Minibinder designs against a methionine--tRNA ligase

The target is methionine--tRNA ligase from the TACK group.

Target sequence: MSLLDFGDFAKLDIRVGLIVKAERVPGAKKLLHLEIDFGGDVKSCVAGLAEYYSHEELLNKMVAAVMNLKPRKMFGFESQVMLLAAIDRQDPSKVSLLIPDRPVQAGSKVT

Starting binder sequence: SEEELRRTLRRFQRFIEEMAEEVMKAGSDEEEDRAALKTMDKILKVAKENNVDGPVVNLPLIVWLLADEVVEEIRRRQ

The two are predicted to dock like this:
């Protein structure tokens, strides 16, 4: 296992944001389209969440996301951020989004 | 086993390469999206069959980014 230099870790721009829109992607039953507010800067994401979360339960959820990956258009949407989630080691049907433990403002940086 | 994991990863790589070829031949966004969906389904099926933890949540973006890298590599060689 190779260890990561701090300088490489510091290149990641990870922030928390508030989900302000969640909808199913037509023709792609496993995918959701999300719009996430990062403090007046709304970004979109296409994610494989539909089997684990309803789009209704995602509205107004604070989530952690990587902000500085190349965007890619897919399914008629721009996917601009990558969500952070954990998959249970023993039960892969248990997918859990990483969220802030205590309230912080949308757009707050993860360090 | 290590050999089983390597075999599974080679299958994922093949799926990505096939997606890249389909994307290069596609005449519309819809054709590209269909190629991506097919590729995601193949990866998820194989991962489940082999008890490999997959990047399920971010799989759409991951397959596109990897396929784009393959497309760029093919174009560089031309």
């Amino acid at each position: 296992m190779s260890l990561l230099d701090f300088g490489d870790f510091a290149k990641l721009d990870i922030r928390v944001g508030l989900i302000v829109k969640a909808e199913r992607v037509p023709g792609a039953k496993k995918l959701l389209h999300l719009e996430i507010d990062f403090g007046g800067d709304v970004k979109s994401c296409v994610a494989g969440l539909a089997e684990y979360y309803s789009h209704e339960e995602l509205l107004n959820k604070m989530v952690a996301a990587v902000m500085n990956l190349k965007p890619r258009k897919m399914f008629g949407f721009e996917s601009q951020v990558m969500l952070l989630a954990a998959i249970d080691r023993q039960d892969p049907s248990k997918v859990s989004l990483l969220i802030p433990d205590r309230p912080v403002q949308a757009g707050s940086k993860v360090t | 086993s290590e050999e089983e994991l390597r075999r599974t990863l080679r299958r994922f790589q093949r799926f990505i390469e096939e997606m890249a070829e389909e994307v290069m031949k596609a005449g519309s966004d819809e054709e590209e999206d269909r190629a991506a969906l097919k590729t995601m389904d193949k990866i998820l099926k194989v991962a489940k069959e082999n008890n490999v933890d997959g990047p399920v949540v971010n799989l759409p973006l991951i397959v596109w980014l990897l396929a784009d890298e393959v497309v760029e590599e093919i174009r560089r060689r031309q």

The target-binder structures are computer models, and every outcome is predicted from them rather than measured.

1. Problem: What do Val57Thr and Pro60Ile do to the starting design, the first parent? Val57, in the binder's loop, makes a backbone hydrogen bond with target Gly48 and touches target Leu49 and Ala85. Binder Pro60, in helix 3, rests on target Leu31 and Val46. Solution: The design comes out behind in the prediction, with no reliable placement on the target. A hydroxyl among nonpolar groups or the loss of proline's rigid ring could be responsible.

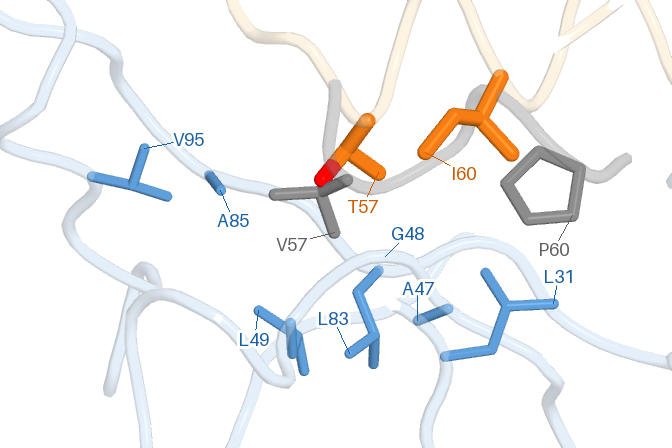
Val57Thr and Pro60Ile overlaid on the parent's pose, with old side chains gray, new ones orange, and target residues including Leu31, Gly48 and Leu49 blue. Each close-up shows one of several predicted models, with close polar atoms joined by dashes; the discussion ignores those that don't recur across predictions.

2. Problem: How do two tyrosines, Val57Tyr and Trp64Tyr, fare? Binder Val57 sits against target Leu49 and Ala85, while Trp64, in binder helix 3, lies against target Arg72 and Met74. Solution: By the model, this design is less likely to bind. Its position is uncertain, so contacts cannot show which tyrosine is responsible.

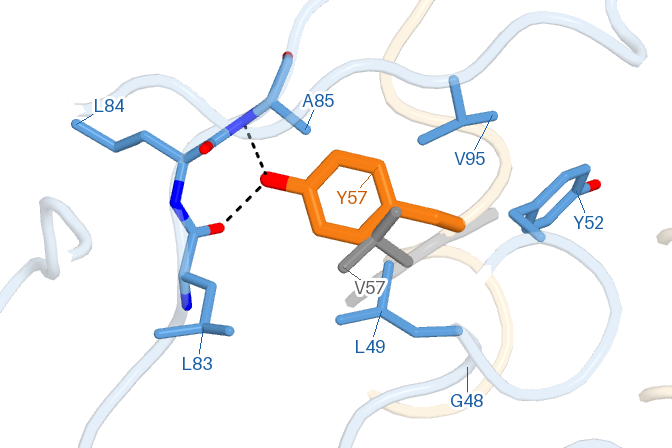
Val57Tyr near target Gly48, Leu49, Tyr52 and Ala85.

3. Problem: What follows from Leu37Ala and Asp41Thr in binder helix 2? The leucine touches target Ala28 and Phe75, and the aspartate forms a salt bridge with target Lys30. Solution: The prediction puts the design behind the parent and finds no dependable pose. Giving up nonpolar surface and a charge pair together may loosen this helix's hold.

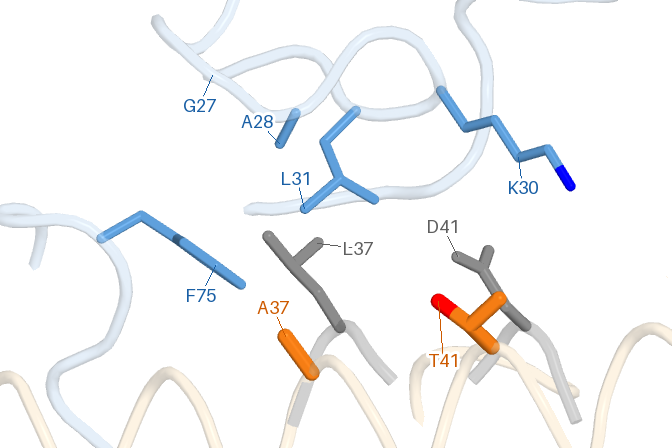
Leu37Ala and Asp41Thr overlaid on the parent's pose, near target Ala28, Lys30 and Phe75.

4. Problem: What about Asp33Asn with Leu37Glu? Both original residues reach target Phe75 from binder helix 2, and the aspartate also hydrogen-bonds to its backbone. Solution: Binding becomes less likely, by the model, and no clear complex emerges. Glutamate may be costly to bury against an aromatic ring, though the neutral asparagine could also contribute.

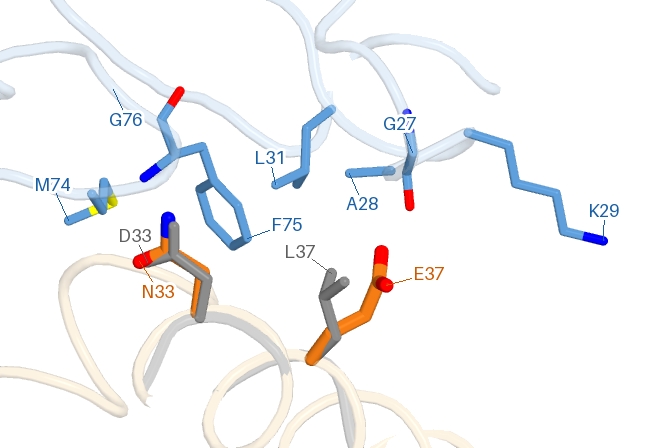
Asp33Asn and Leu37Glu overlaid on the parent's pose, near target Ala28, Phe75 and Gly76.

5. Problem: How does the binder respond to Val56His and Trp64Lys? Its loop residue Val56 touches target Tyr52, and its Trp64 meets target Arg72 and Met74. Solution: This pair falls behind in the prediction, without a settled pose. Lysine replaces a flat ring with a positive charge near target Arg72, a plausible penalty that cannot be separated from the histidine's effect.

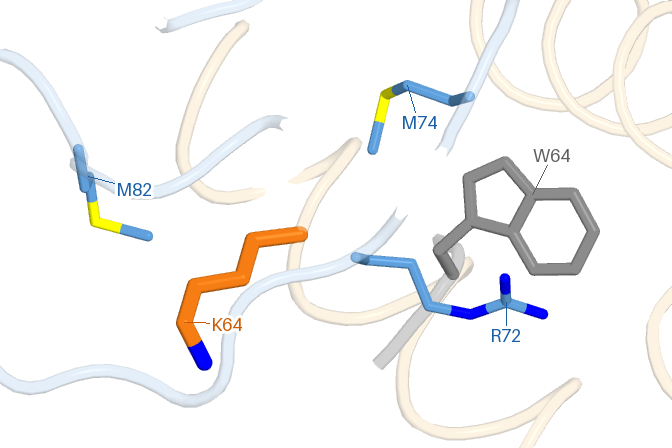
Trp64Lys overlaid on the parent's pose, near target Arg72, Met74 and Met82.

6. Problem: What comes of Val23Leu in binder helix 1 and Asp53Ile in the loop? Neither original residue keeps a steady contact with the target. Solution: The design comes out ahead in the prediction and becomes the parent. Binder Ile53 lies against target Ile87 and Arg89, binder Asp29 gains a salt bridge with target Lys73, and binder Leu23 still has no lasting contact. The added nonpolar packing is a likely reason, although the leucine could help the fold.

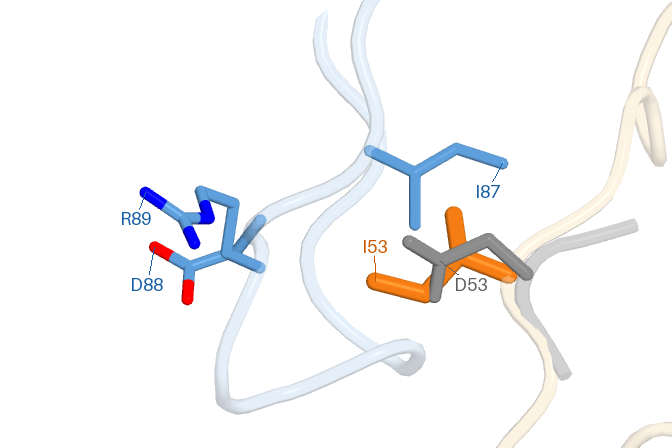
Asp53Ile beside target Ile87, Asp88 and Arg89.

7. Problem: Where do Leu37Met and Pro60Leu take this parent? Binder Leu37 touches target Ala28 and Phe75, and binder Pro60 touches target Leu31. Solution: The design lands far behind in the prediction and cannot be placed with confidence. Both edits keep nonpolar character, which suggests that shape or backbone geometry matters at one or both sites.

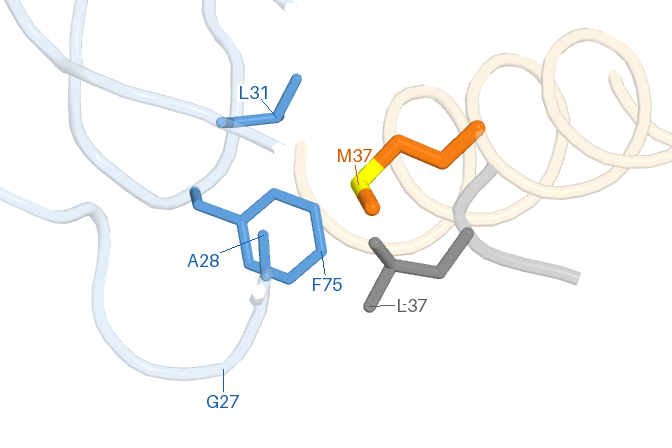
Leu37Met near target Ala28, Leu31 and Phe75.

8. Problem: What is the effect of Asp33His and Gly54Glu? Binder Asp33 hydrogen-bonds to the backbone of target Phe75, while Gly54, in the binder's loop, only grazes target Ile87. Solution: The model makes this design far less likely to bind and gives no trustworthy pose. Histidine may fail to reproduce the hydrogen bond, or glutamate may sit poorly beside the target's isoleucine.

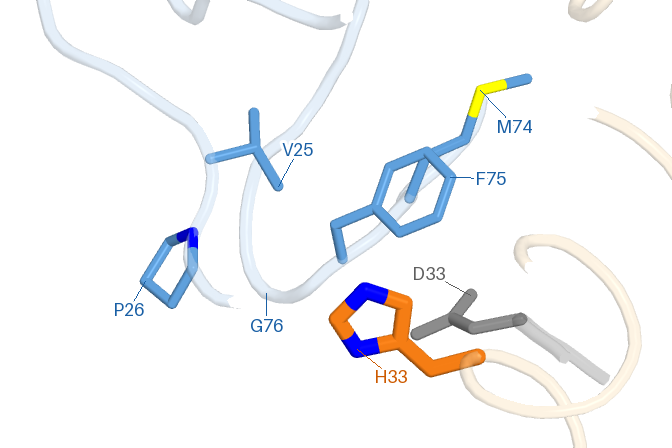
Asp33His near target Met74, Phe75 and Gly76.

9. Problem: How do Leu44Arg and Ile53Thr compare with the parent? Leu44, in binder helix 2, brushes target Lys30, and binder Ile53 contacts target Ile87 and Arg89. Solution: The prediction is about level, and the parent stays. Binder Thr53 keeps only the contact with target Ile87, and binder Arg44 lies against the like-charged target Lys30. That lysine's salt bridge with binder Asp41 disappears, as does binder Leu61's contact with target Met74. The contacts do not explain why these losses cost so little.

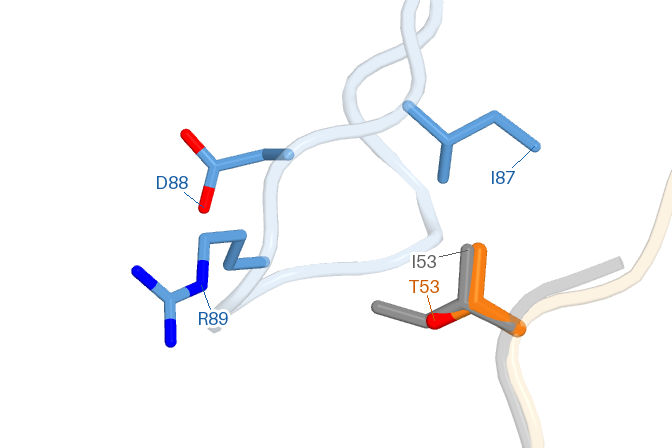
Ile53Thr beside target Ile87, Asp88 and Arg89.

10. Problem: What happens with Leu44Pro and Pro60Ile? The binder's leucine has only a glancing contact with target Lys30, and its proline rests on target Leu31. Solution: The design is less likely to bind, by the model, and lacks a convincing pose. The new proline may disturb helix 2, while removing the old one may alter the start of helix 3.

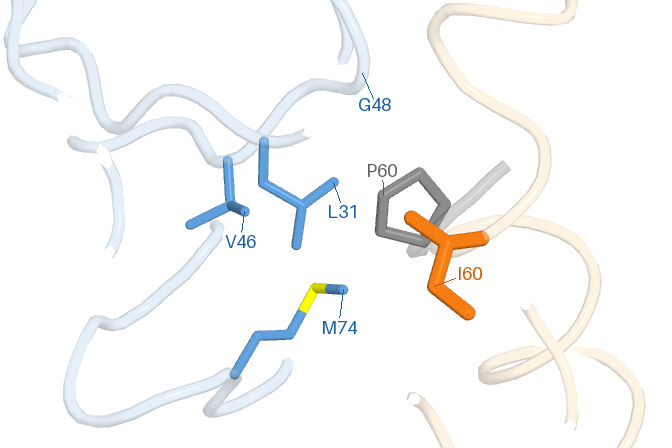
Pro60Ile near target Leu31, Val46 and Met74.

11. Problem: How does the loop take Val56Ile and Val57Trp? Binder Val56 touches target Tyr52 and Ile87, while binder Val57 meets target Gly48, Leu49 and Ala85. Solution: The design roughly ties in the prediction, so neither edit is kept. Binder Ile56 touches only target Tyr52. Binder Trp57 retains the valine's contacts, adds target Leu83, Ile87 and Val95, and hydrogen-bonds to that leucine's backbone. There appears to be room for a large ring, but losses, including binder Asp41's salt bridge with target Lys30, may offset any gain.

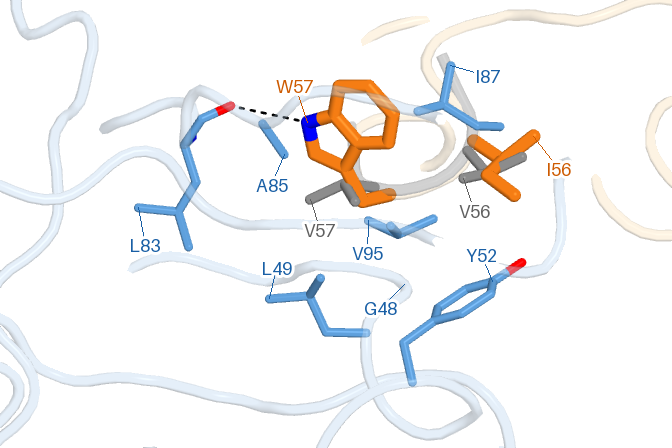
Val57Trp and Val56Ile among target Leu49, Tyr52, Leu83, Ile87 and Val95.

12. Problem: What do Asp33Phe and Leu37Ile bring? Both original binder residues lie against target Phe75, with the aspartate bonded to its backbone. Solution: Predicted binding is far less likely, and the binder finds no definite position. Phenylalanine's side chain cannot make that hydrogen bond, and isoleucine's different branching may also hurt.

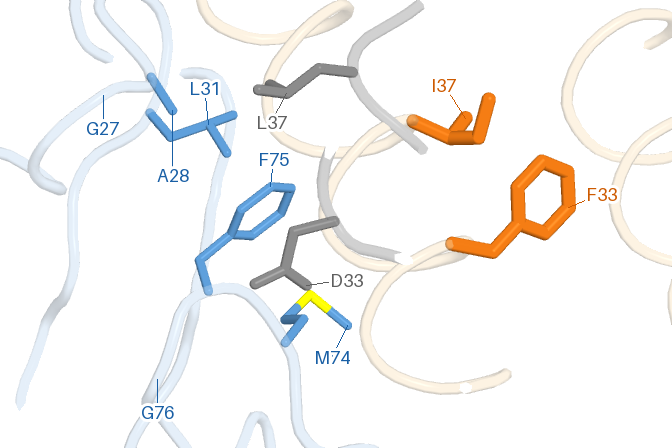
Leu37Ile and Asp33Phe overlaid on the parent's pose, near target Ala28, Met74 and Phe75.

13. Problem: What results from the loop edits Ile53Lys and Val57Leu? The isoleucine contacts target Ile87 and Arg89, and the valine's side chain contacts target Leu49 and Ala85. Solution: In the prediction this design trails far behind, with its placement unresolved. Lysine may be repelled by target Arg89. Leucine's size alone is an unlikely cause, since tryptophan fits there in design 11.

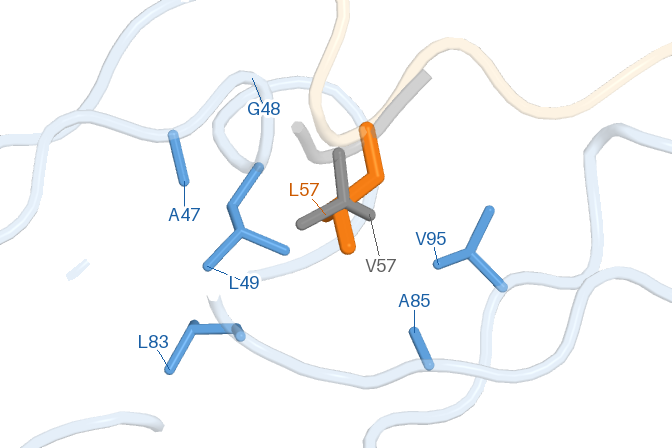
Val57Leu near target Gly48, Leu49, Leu83 and Ala85.

14. Problem: How does Asn50Gly fare alongside Trp64Phe? Asn50, in binder helix 2, has no consistent target contact, while binder Trp64 lies against target Arg72 and Met74. Solution: The design is far less likely to bind, by the model, and yields no reliable complex. Glycine may destabilize the helix, but this pairing cannot separate its effect from that of the smaller ring.

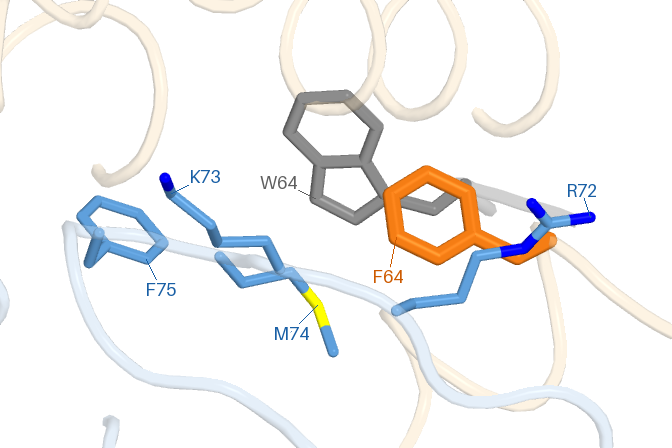
Trp64Phe near target Arg72, Lys73, Met74 and Phe75.

15. Problem: And what if Trp64Phe comes with Pro55Asp? Pro55, in the binder's loop, has no regular target partner, and the tryptophan again starts against target Arg72 and Met74. Solution: The design comes out far ahead in the prediction and becomes the parent. Binder Phe64 keeps both contacts, and binder Asp55 skims target Ile87. Binder Glu32 gains a salt bridge with target Arg72, and binder Val57 reaches target Leu83. Binder Met40, Asp41 and Val56 lose target Phe75, Lys30 and Ile87, respectively. The interface may be settling differently, and the contrast with design 14 points to the accompanying edits as decisive.

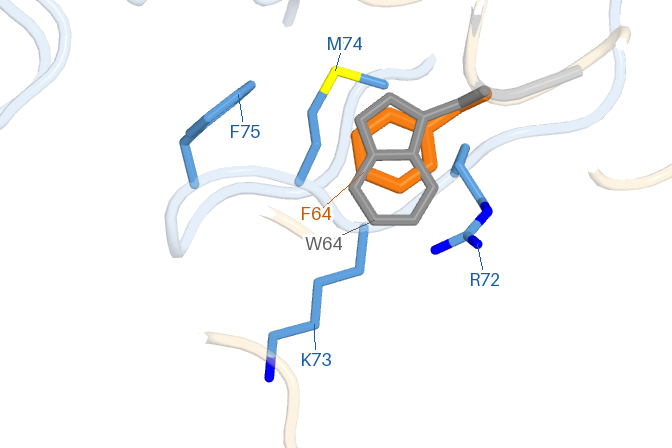
Trp64Phe near target Arg72, Lys73, Met74 and Phe75.

16. Problem: What changes with Asp29Glu and Val56Pro? Asp29, in binder helix 2, forms a salt bridge with target Lys73, and binder Val56 touches target Tyr52. Solution: By the model, binding is about as likely as before, and the parent is retained. The glutamate keeps the bridge and also rests against the lysine, while the proline still meets the tyrosine. Each seems to do its predecessor's job.

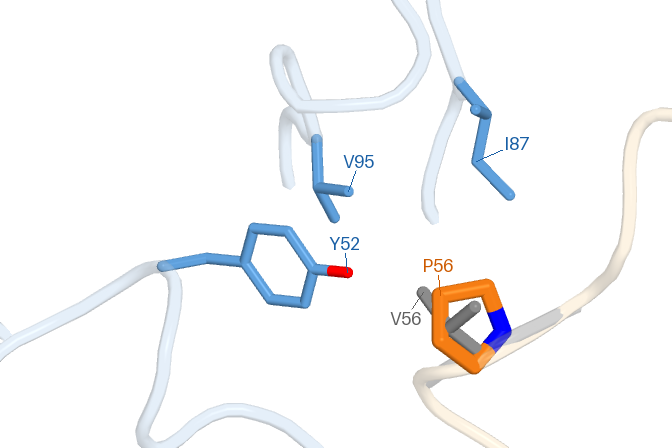
Val56Pro near target Tyr52, Ile87 and Val95.

17. Problem: Where do Gly54Val and Leu65Tyr leave the design? Binder Gly54 grazes target Ile87, and Leu65, in binder helix 3, only just reaches target Lys70 and Arg72. Solution: It moves ahead in the prediction, and both edits carry forward. Binder Tyr65 lies against target Leu69 and Lys70 and hydrogen-bonds to the lysine's backbone, while binder Val54 remains marginal. The tyrosine's added contacts seem the likelier cause, though valine could stiffen the loop.

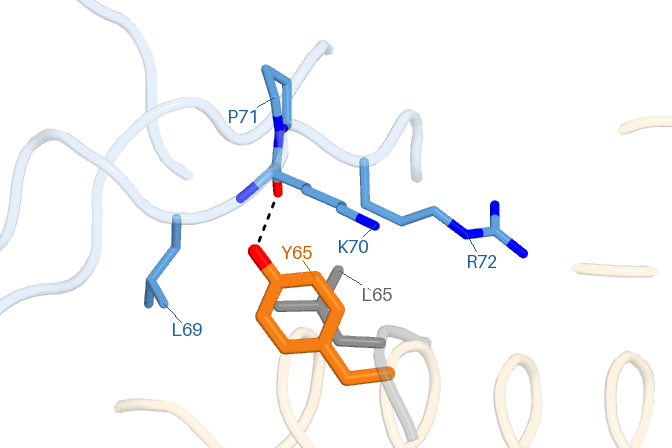
Leu65Tyr beside target Leu69, Lys70, Pro71 and Arg72.

18. Problem: What follows from Asp33Val and Val56Ser? Binder Asp33 bonds to the backbone of target Phe75, and binder Val56 rests on target Tyr52. Solution: The prediction leaves this design far behind, with no secure pose. Valine lacks a hydrogen-bonding side chain and serine offers the tyrosine little nonpolar surface, so either could contribute.

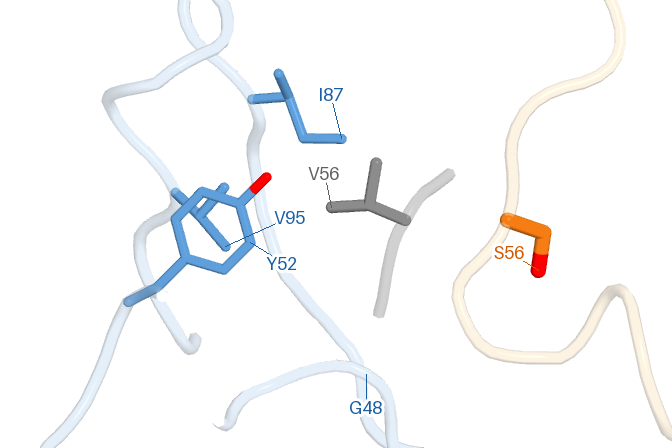
Val56Ser overlaid on the parent's pose, near target Tyr52, Ile87 and Val95.

19. Problem: How do Leu37Ser and Asn58His turn out? Binder Leu37 touches target Phe75, while Asn58, in the binder's loop, touches target Met82 and hydrogen-bonds to the backbone of target Leu83. Solution: This design is less likely to bind, by the model, so the parent stands. The histidine preserves both contacts, but the serine scarcely reaches target Phe75. Binder Ile53, Val57 and Pro60 lose target Ile87, Leu83 and Val46, respectively, while binder Asp29, Met40 and Ile53 gain packing against target Lys73, Phe75 and Pro92. Losing the leucine's bulk or shifting the loop may explain the decline.

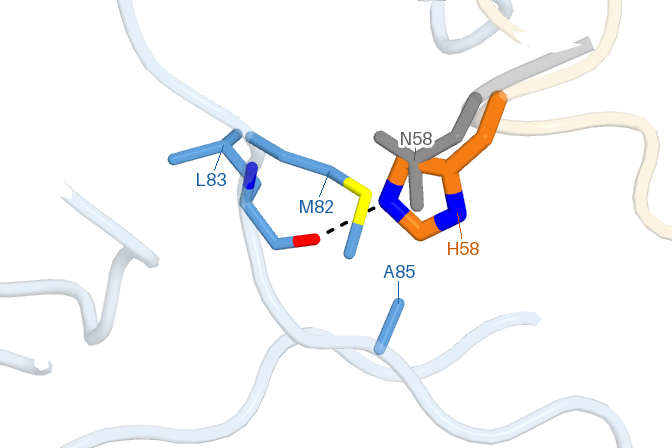
Asn58His near target Met82, Leu83 and Ala85.

The best overall is design 17, far ahead of the start in the prediction. It carries Val23Leu, Asp53Ile, Gly54Val, Pro55Asp, Trp64Phe and Leu65Tyr.

Final binder sequence: SEEELRRTLRRFQRFIEEMAEELMKAGSDEEEDRAALKTMDKILKVAKENNVIVDVVNLPLIVFYLADEVVEEIRRRQ

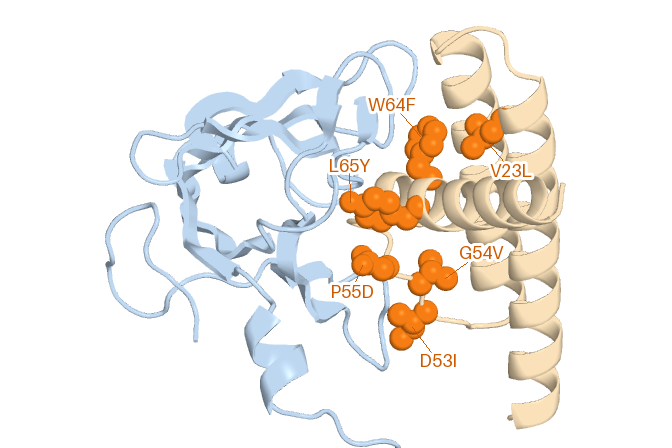
The whole final complex, with the target pale blue, the binder pale orange and side chains that differ from the start as orange spheres.

For this target, the predictions favor a binder loop that combines nonpolar packing with hydrogen bonds to the target's backbone. Binder Ile53 covers target Ile87 and Arg89, and a nonpolar residue at binder position 56 (valine, isoleucine or proline) meets target Tyr52. Binder Val57 and Asn58 bond to target Gly48 and Leu83, respectively. Tryptophan also fits at binder position 57, without an evident advantage.

In the helices, the predictions favor binder Asp33 and Leu37 against target Phe75, binder Pro60 against target Leu31 and Val46, and binder Leu61 against target Met74 and Met82. An aromatic ring at binder position 64 covers target Arg72 and Met74, and binder Tyr65 extends the interface to target Leu69 and Lys70. Acidic side chains at binder positions 29, 32 and 68 complement target Lys73 and Arg72, whereas the salt bridge to target Lys30 appears dispensable.

The predictions disfavor replacing binder Asp33, Leu37 or Pro60, placing lysine beside the target's arginines, making binder position 56 polar, and putting glycine or proline into helix 2. Because the edits come in pairs, each of these cautions is an inference from their combined effects.